Student: The target is a DUF7793 domain-containing protein from Bacteroidota: MARTKINEKWVDKNNILWIKVIEGVHIDLPSLIEDASVNLQLTKGKKVLALYDARAFFTITEEARDYVRSGILNKTRIATAVVTNKLGIRIIVNFMNRFKKPKTPLKMFGNEKEALYWLKNQ

The starting nanobody, numbered sequentially like the target, is: QVQLQESGGGLVQSGGSLRLSCAASRNISPNSGLGWYRQAPGNQRELVASILLDELPVYVDSVKGRFTISRDIAENTVYLQMNSLNPEDTAVYYCKGVELPRGKFETYWGKGTQVTVSS

The two are predicted to dock like this:
């Protein structure tokens, strides 16, 4: 298990990278870059399946949000599952996945079990 | 502990170019993140550019299109090509690295190199 300023992270027995947002953090671009470097070192530079647990409360700068939206982090992923408490966001992402294909699959879920099941079938 | 050594700073006219180099004292993982930060007098140290591996760069808006970050993994060196320099780019430029020895990430900084852009 490794911990950055913004996330706890580990690779499980199925080679899934888990990224758990730390409760109450403020995410800026420098912290995201450091976090991404730790991810690559944990996965030895290989593309991985990732489970992103975003259920914690956090704030994020506009610059950091733009970095995430750029898709640069997705180049390090086979597929990404995002776990969130917000049903509305899940609906929007699932709708977009049905009609648009990003370079790597990304899907939102309301719980870990569904996210893991989906990741294991990718 | 890794030591980072910056070089290539100096005095240059507005509109000119400089190339900064940052050499590591030992092999660093090709998966490490490396980047350039700068600090002008009276300001906090700020990100300029960073690169993951040798192919995934990011730049702050004020330098996009003018600066290029690159990395030579075999030489354990990261570069910052700075074109179309202006006086607002005047700062001490620092190299920063991130490594994950034994599951705990650590950051390390170079000592910095002065860049001065005259009008």
């Amino acid at each position: 298990m490794a911990r950055t300023k913004i996330n706890e992270k580990w690779v499980d027995k199925n080679n899934i990278l888990w990224i758990k947002v730390i409760e109450g953090v403020h995410i800026d671009l420098p912290s995201l870059i450091e976090d991404a470097s730790v991810n690559l070192q944990l996965t030895k530079g290989k593309k991985v399946l990732a489970l992103y647990d975003a259920r914690a409360f956090f704030t994020i700068t506009e610059e950091a949000r733009d970095y995430v939206r750029s898709g640069i982090l997705n180049k390090t992923r086979i597929a990404t599952a995002v776990v969130t408490n917000k049903l509305g966001i899940r609906i929007i992402v699932n709708f977009m996945n049905r009609f648009k294909k990003p370079k790597t699959p990304l899907k939102m879920f309301g719980n870990e079990k569904e996210a893991l099941y989906w990741l294991k079938n990718q | 502990q890794v030591q980072l050594q910056e070089s290539g700073g100096g005095l240059v006219q507005s509109g000119g170019s400089l190339r900064l180099s940052c050499a590591a004292s030992r092999n660093i993982s090709p998966n490490s993140g490396l980047g350039w930060y700068r600090q002008a007098p009276g300001n906090q140290r700020e990100l300029v550019a960073s690169i993951l591996l040798d192919e995934l760069p990011v730049y702050v808006d004020s330098v996009k299109g003018r600066f290029t970050i690159s990395r030579d993994i075999a030489e354990n060196t990261v570069y910052l090509q700075m074109n179309s320099l202006n006086p607002e780019d005047t700062a001490v430029y620092y190299c920063k690295g991130v490594e994950l020895p034994r599951g705990k990430f650590e950051t390390y900084w170079g000592k910095g190199t002065q860049v001065t852009v005259s009008s």

Tutor: All the structures and binding effects we discuss come from computed predictions rather than laboratory measurements.

Student: Quick sanity check on the binder mutations L56F+V58N+T107S: predicted gain, loss, or wash?

Tutor: A large loss, so the starting design remains the parent, the one we build on. Its CDR2 residue L56 rests against target I72, and V58 against target I33 and Y67, while CDR3's T107 grazes target E34. The variant has no reliable placement, so its contacts can't tell us which mutation hurts.

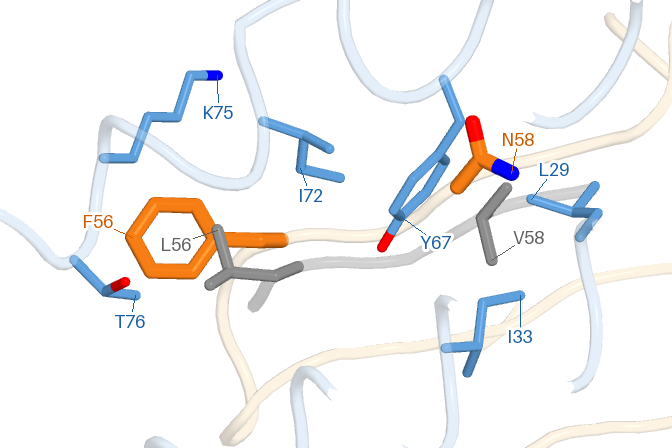
V58N and L56F near target I33, Y67 and I72, with old side chains gray, new ones orange and target residues blue. These views use one predicted model apiece and draw its polar contacts as dashes; the description keeps to bonds found in a majority of the models.

Student: Is S32Y+P57Q+K96M a predicted improvement over the parent?

Tutor: No, it's a big step backward, with no trustworthy pose. In the parent, S32 skims target S37 and Q41, P57 skims target I72, and K96 forms a salt bridge with target E34. Methionine can't keep that charge pair, though any of the three could be responsible.

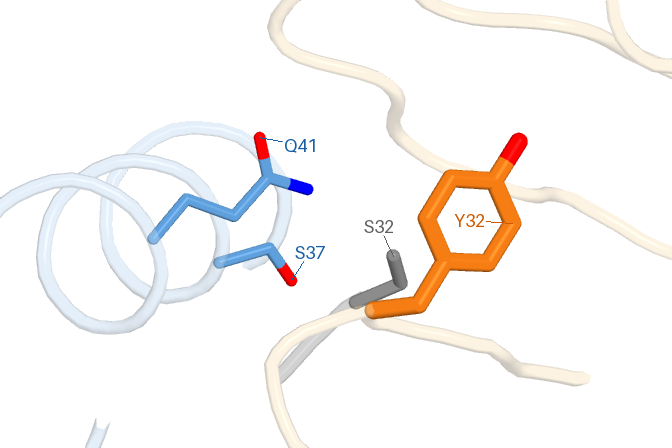
S32Y beside target S37 and Q41.

Student: Would N31Q+S32N+L52Y be expected to strengthen the binder's grip?

Tutor: No, the predicted grip is far weaker. The parent's N31, in CDR1, lies against target L40, Q41 and K44, and its L52 against target S37 and L40. All three replacements are larger, so crowding is possible, but there is no dependable pose to check.

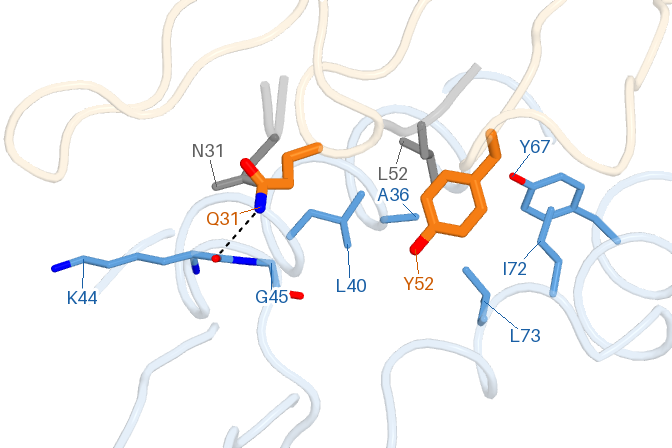
L52Y and N31Q near target A36, L40, K44 and Y67.

Student: Good or bad for predicted binding: N31K+S32D+L56Y?

Tutor: Very bad. It introduces charges into CDR1 near target Q41 and a bulky ring beside target I72. Binder K31 might repel target K44, but without a settled pose that is a guess.

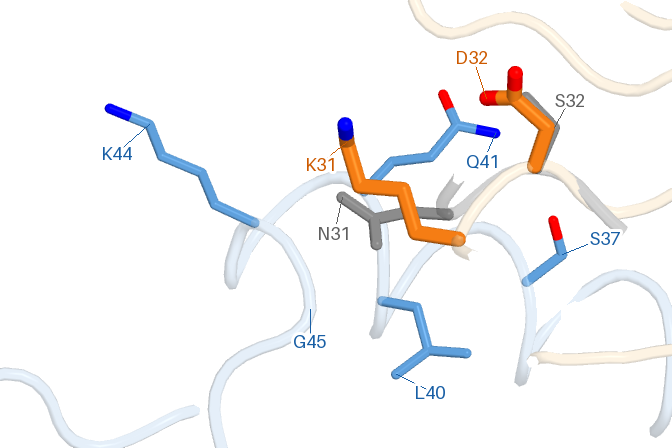
N31K and S32D near target S37, L40, Q41 and K44.

Student: And S32Y alone: computed gain, loss, or wash?

Tutor: A large loss, again without a credible pose. The binder's serine only brushes target S37 and Q41, so I infer that tyrosine fits poorly or disturbs the loop. This mutation alone could account for the earlier S32Y+P57Q+K96M result.

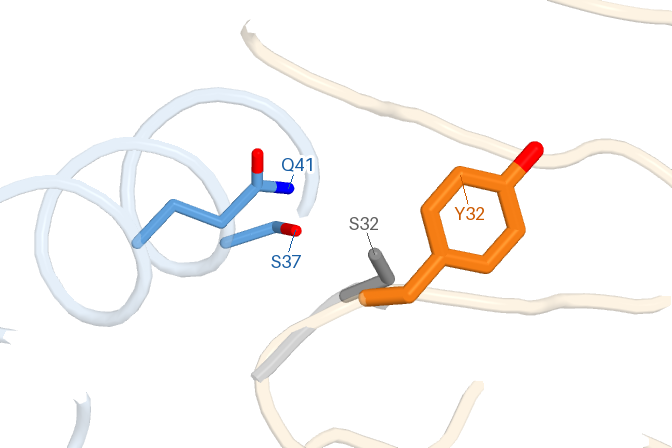
The single mutation S32Y with target S37 and Q41.

Student: Does L52I+L53G+F105V improve on the parent's predicted binding?

Tutor: Yes, it's an improvement, and it becomes the parent. Binder I52 keeps leucine's contacts with target S37 and L40 and adds target I33 and A36. Binder G53 nearly lets go of target L40, and V105 keeps target V38 but drops T4.

The binder also loses G33's backbone hydrogen bond and V98's packing, both with target S37, and K96's salt bridge. Isoleucine's branching may suit this helix face well enough to compensate, but no variant isolates it.

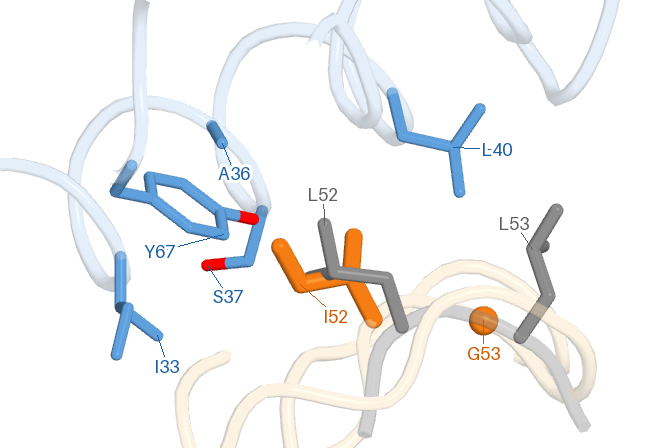
L52I and L53G near target I33, A36, S37 and L40.

Student: Would S32R+V58L+G103Q tighten the modelled grip?

Tutor: No, it weakens it. Binder R32 now leans on target Q41, L58 trades target L29 for I72, and Q103 hydrogen-bonds to the backbone of target M1, which glycine only grazes. However, binder I52 loses target S37, and K96 sits near the target's positive K5. Those costs may outweigh the additions.

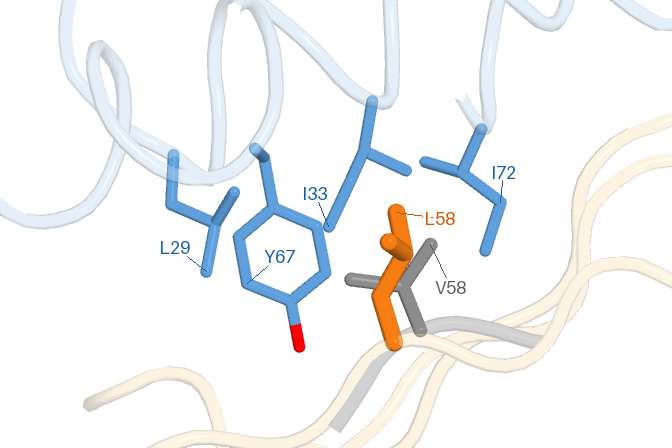
V58L among target L29, I33, Y67 and I72.

Student: Is G33V good or bad for computed binding?

Tutor: Bad. The binder's glycine hardly meets the target, whereas valine contacts target I33 and S37 and restores the backbone hydrogen bond to S37. But binder I52 loses target L40, so filling this space may shift neighbouring contacts.

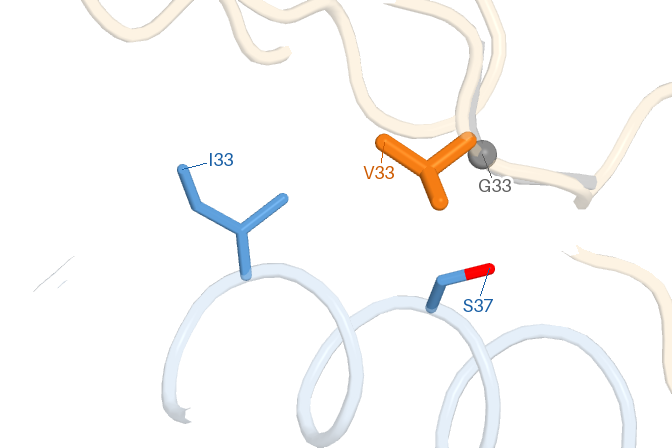
G33V beside target I33 and S37.

Student: What's the prediction for N31K+S32R+G33K: gain, loss, or wash?

Tutor: A large loss. Three consecutive positive charges replace neutral CDR1 residues facing target S37, L40 and Q41. Bulk or repulsion near target K44 could be the trouble, but no reliable complex emerges to show it.

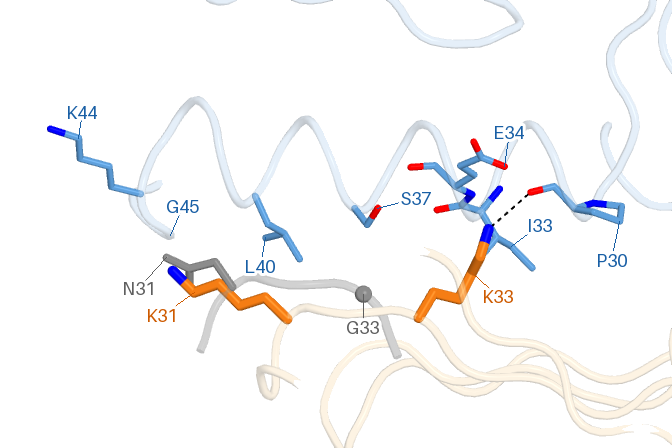
N31K and G33K near target E34, S37, L40 and K44.

Student: Is G33M+L34M+V58Y expected to bind better than the parent?

Tutor: No, it's a step backward. Binder M33 gains packing against target I33 and S37, and K96's salt bridge returns, while binder position 34 still has no steady contact. Yet Y58 keeps only target Y67, losing L29 and I33, and binder I52 also loses target I33. Thinner coverage of that hydrophobic patch may be the cost.

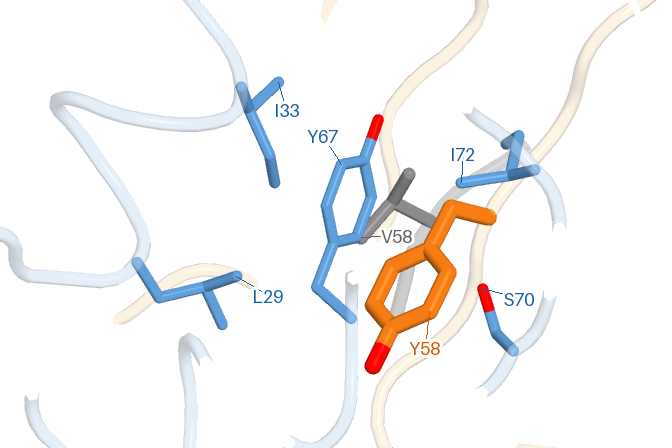
V58Y near target L29, I33, Y67 and I72.

Student: Would L56M+V98P+T107I strengthen the predicted hold?

Tutor: No, it stays roughly where it was, and the parent stands. Binder position 56 moves from target K75 to I72, L73 and T76, and binder P57 gains a backbone hydrogen bond to target Y67. Meanwhile, binder positions 98 and 100 lose their backbone hydrogen bonds to target Q41, and 107 loses its faint contact. Proline lacks a backbone NH and may reshape CDR3. The gains and losses plausibly cancel.

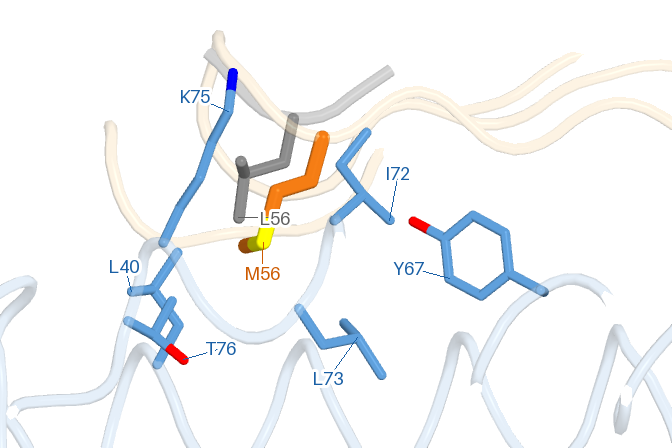
L56M near target I72, L73, K75 and T76.

Student: Good or bad for modelled binding: N31F?

Tutor: Neither, so it isn't kept. The ring retains asparagine's contacts with target L40 and Q41 and extends to K44 and G45. That target loop may be too exposed to reward extra hydrophobic surface.

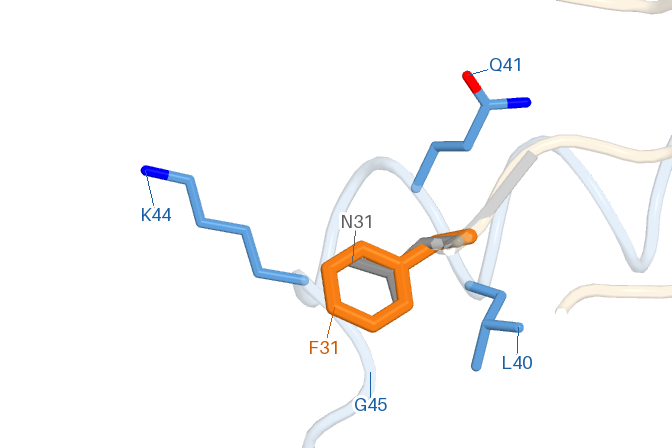
N31F with target L40, Q41, K44 and G45.

Student: Quick check on N31F+I52T+V58H: expected gain, loss, or wash?

Tutor: A loss. Binder F31 reaches the same loop, but T52 holds only target L40, giving up I33, A36 and S37, and H58 holds only target Y67. Binder K96 and T107 gain polar links to target E34 without rescuing it. Since N31F alone is neutral, I suspect the more polar side chains at 52 and 58.

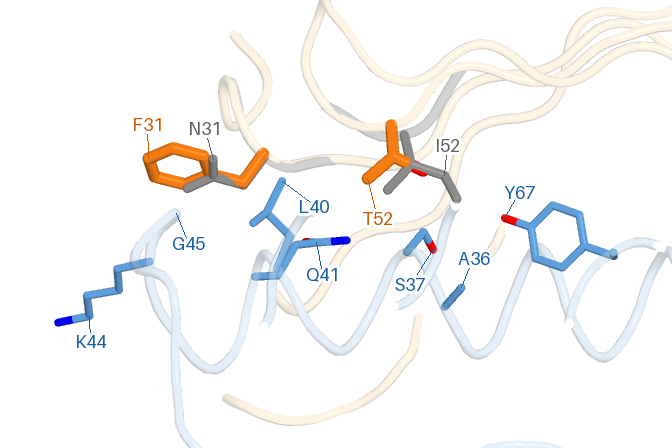
N31F and I52T near target A36, S37, L40 and K44.

Student: Is N31F+G33M+V58H an improvement in predicted binding?

Tutor: No, it falls behind the parent. Binder F31 again reaches target K44 and G45, M33 adds target I33 and S37, and H58 keeps valine's partners this time. K96's salt bridge returns, but the binder's framework L47 loses target I33. The contacts don't clearly explain the decline.

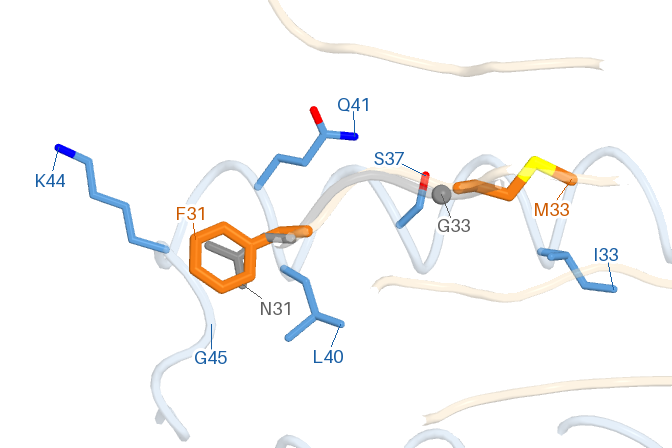
N31F and G33M near target I33, S37, L40 and Q41.

Student: Would G33E strengthen the computed grip?

Tutor: Yes, it strengthens predicted binding and joins the parent. Unlike glycine, binder E33 packs against target I33, although it lies near the negative target E34. Binder P57 and D61 gain backbone hydrogen bonds to target Y67 and E63, respectively. Binder L47 shifts from target I33 to P30, and I52 loses target L40.

Valine and methionine reach target I33 too, so that contact alone can't explain the gain. Glutamate may favor a slightly different seating of the binder.

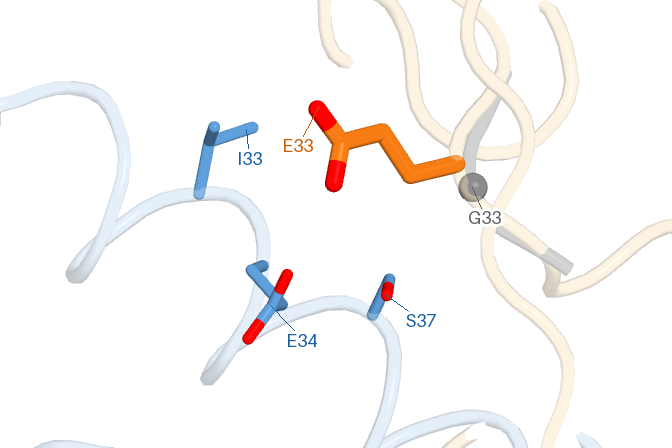
G33E beside target I33, E34 and S37.

Student: Good or bad in the predictions: E55I+R102G+T107S?

Tutor: Neither good nor bad, so the parent stays. Binder position 55 skims target K75 before and after, 107 likewise skims target E34, and 102 has no steady partner. Binder I52 regains target L40 and V105 adds target E34, to no clear benefit. The mutated positions seem peripheral.

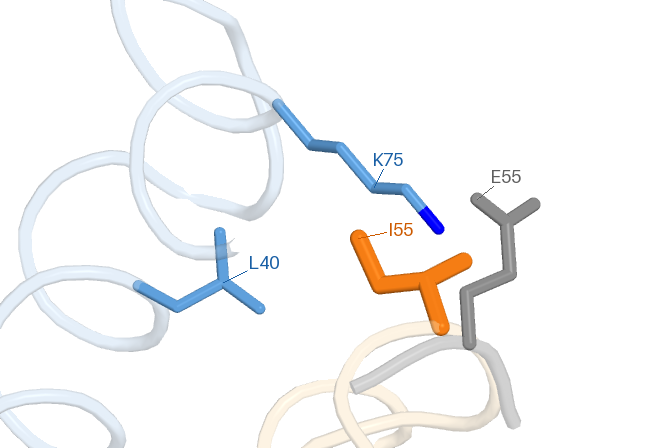
E55I near target L40 and K75.

Student: Then E55I+V58N+T107S: modelled gain, loss, or wash?

Tutor: A large loss. Binder I55 and S107 remain marginal, while N58 keeps target I33 and Y67 but loses L29. The backbone hydrogen bonds from binder P57 and D61 disappear, though E33 gains a bond to target E34's backbone. Because E55I and T107S are tolerated in the previous variant, suspicion falls on V58N in this setting.

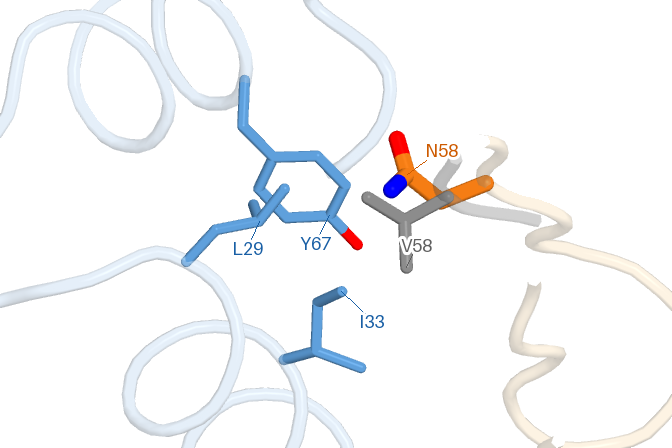
V58N with target L29, I33 and Y67.

Student: Is P57I+V58N+P101R a predicted improvement over the parent?

Tutor: Yes, an improvement, and all three are kept. Binder I57 loses proline's backbone bond to target Y67 and only grazes target I72. Binder N58 retains just target Y67, and position 101 still has no steady partner. Elsewhere, binder S29 gains target Q41, and E33 hydrogen-bonds to target E34's backbone. Binder D61 loses both its bond to target E63 and their close approach of like charges.

These contacts don't readily explain the gain. With V58N also in two heavy losses, its effect may depend on the accompanying mutations.

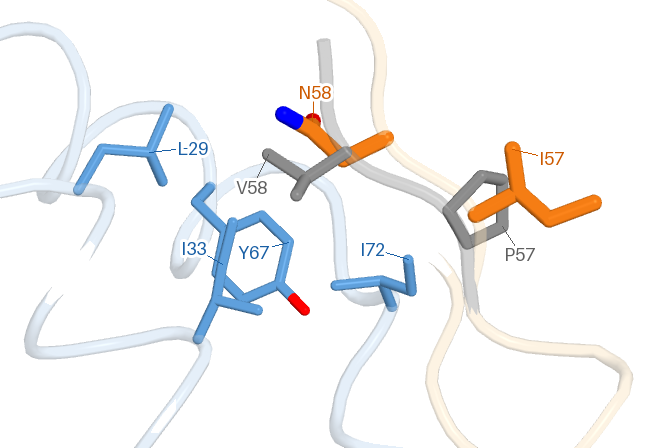
V58N and P57I near target L29, I33, Y67 and I72.

Student: Which design comes out best overall?

Tutor: That one, carrying G33E+L52I+L53G+P57I+V58N+P101R+F105V. It has a confidently modelled interface and is predicted to bind far better than the start.

Its sequence is: QVQLQESGGGLVQSGGSLRLSCAASRNISPNSELGWYRQAPGNQRELVASIIGDELINYVDSVKGRFTISRDIAENTVYLQMNSLNPEDTAVYYCKGVELRRGKVETYWGKGTQVTVSS

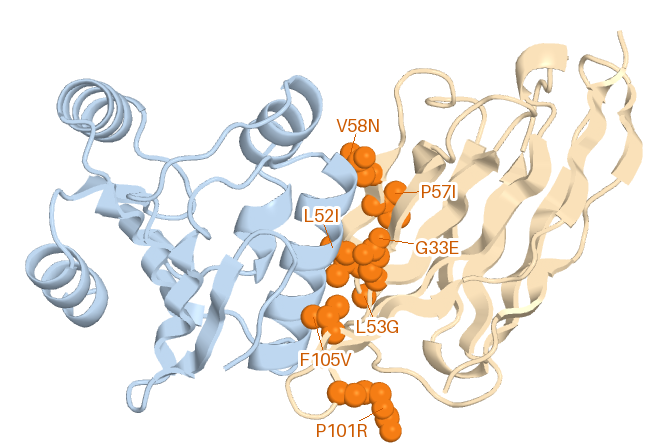
The whole final complex, with the target pale blue, the binder pale orange and side chains that differ from the start as orange spheres.

Student: So what does this target want from a binder?

Tutor: The predictions favor aliphatic side chains along its helices. Binder I52 covers target I33, A36 and S37, with the small S50 also meeting target I33. Binder L47 meets target L29, L56 meets target I72, and L100 and V105 share target V38.

Polar contacts complete the interface. The backbones of binder V98 and L100 hydrogen-bond to target Q41, which binder S29 and N31 also touch. Binder K96 pairs with target E34, although gaining that bridge doesn't guarantee improvement.

At binder position 33, the predictions favor glutamate over glycine, and glycine over valine. Position 58, against target Y67, takes valine, with asparagine favored only alongside P57I+P101R. They favor keeping serine at 32 and avoiding tyrosine there, a run of positive charges in CDR1, and combinations that pull position 52 off target I33. Extra contacts alone, as N31F and G33V show, need not improve predicted binding.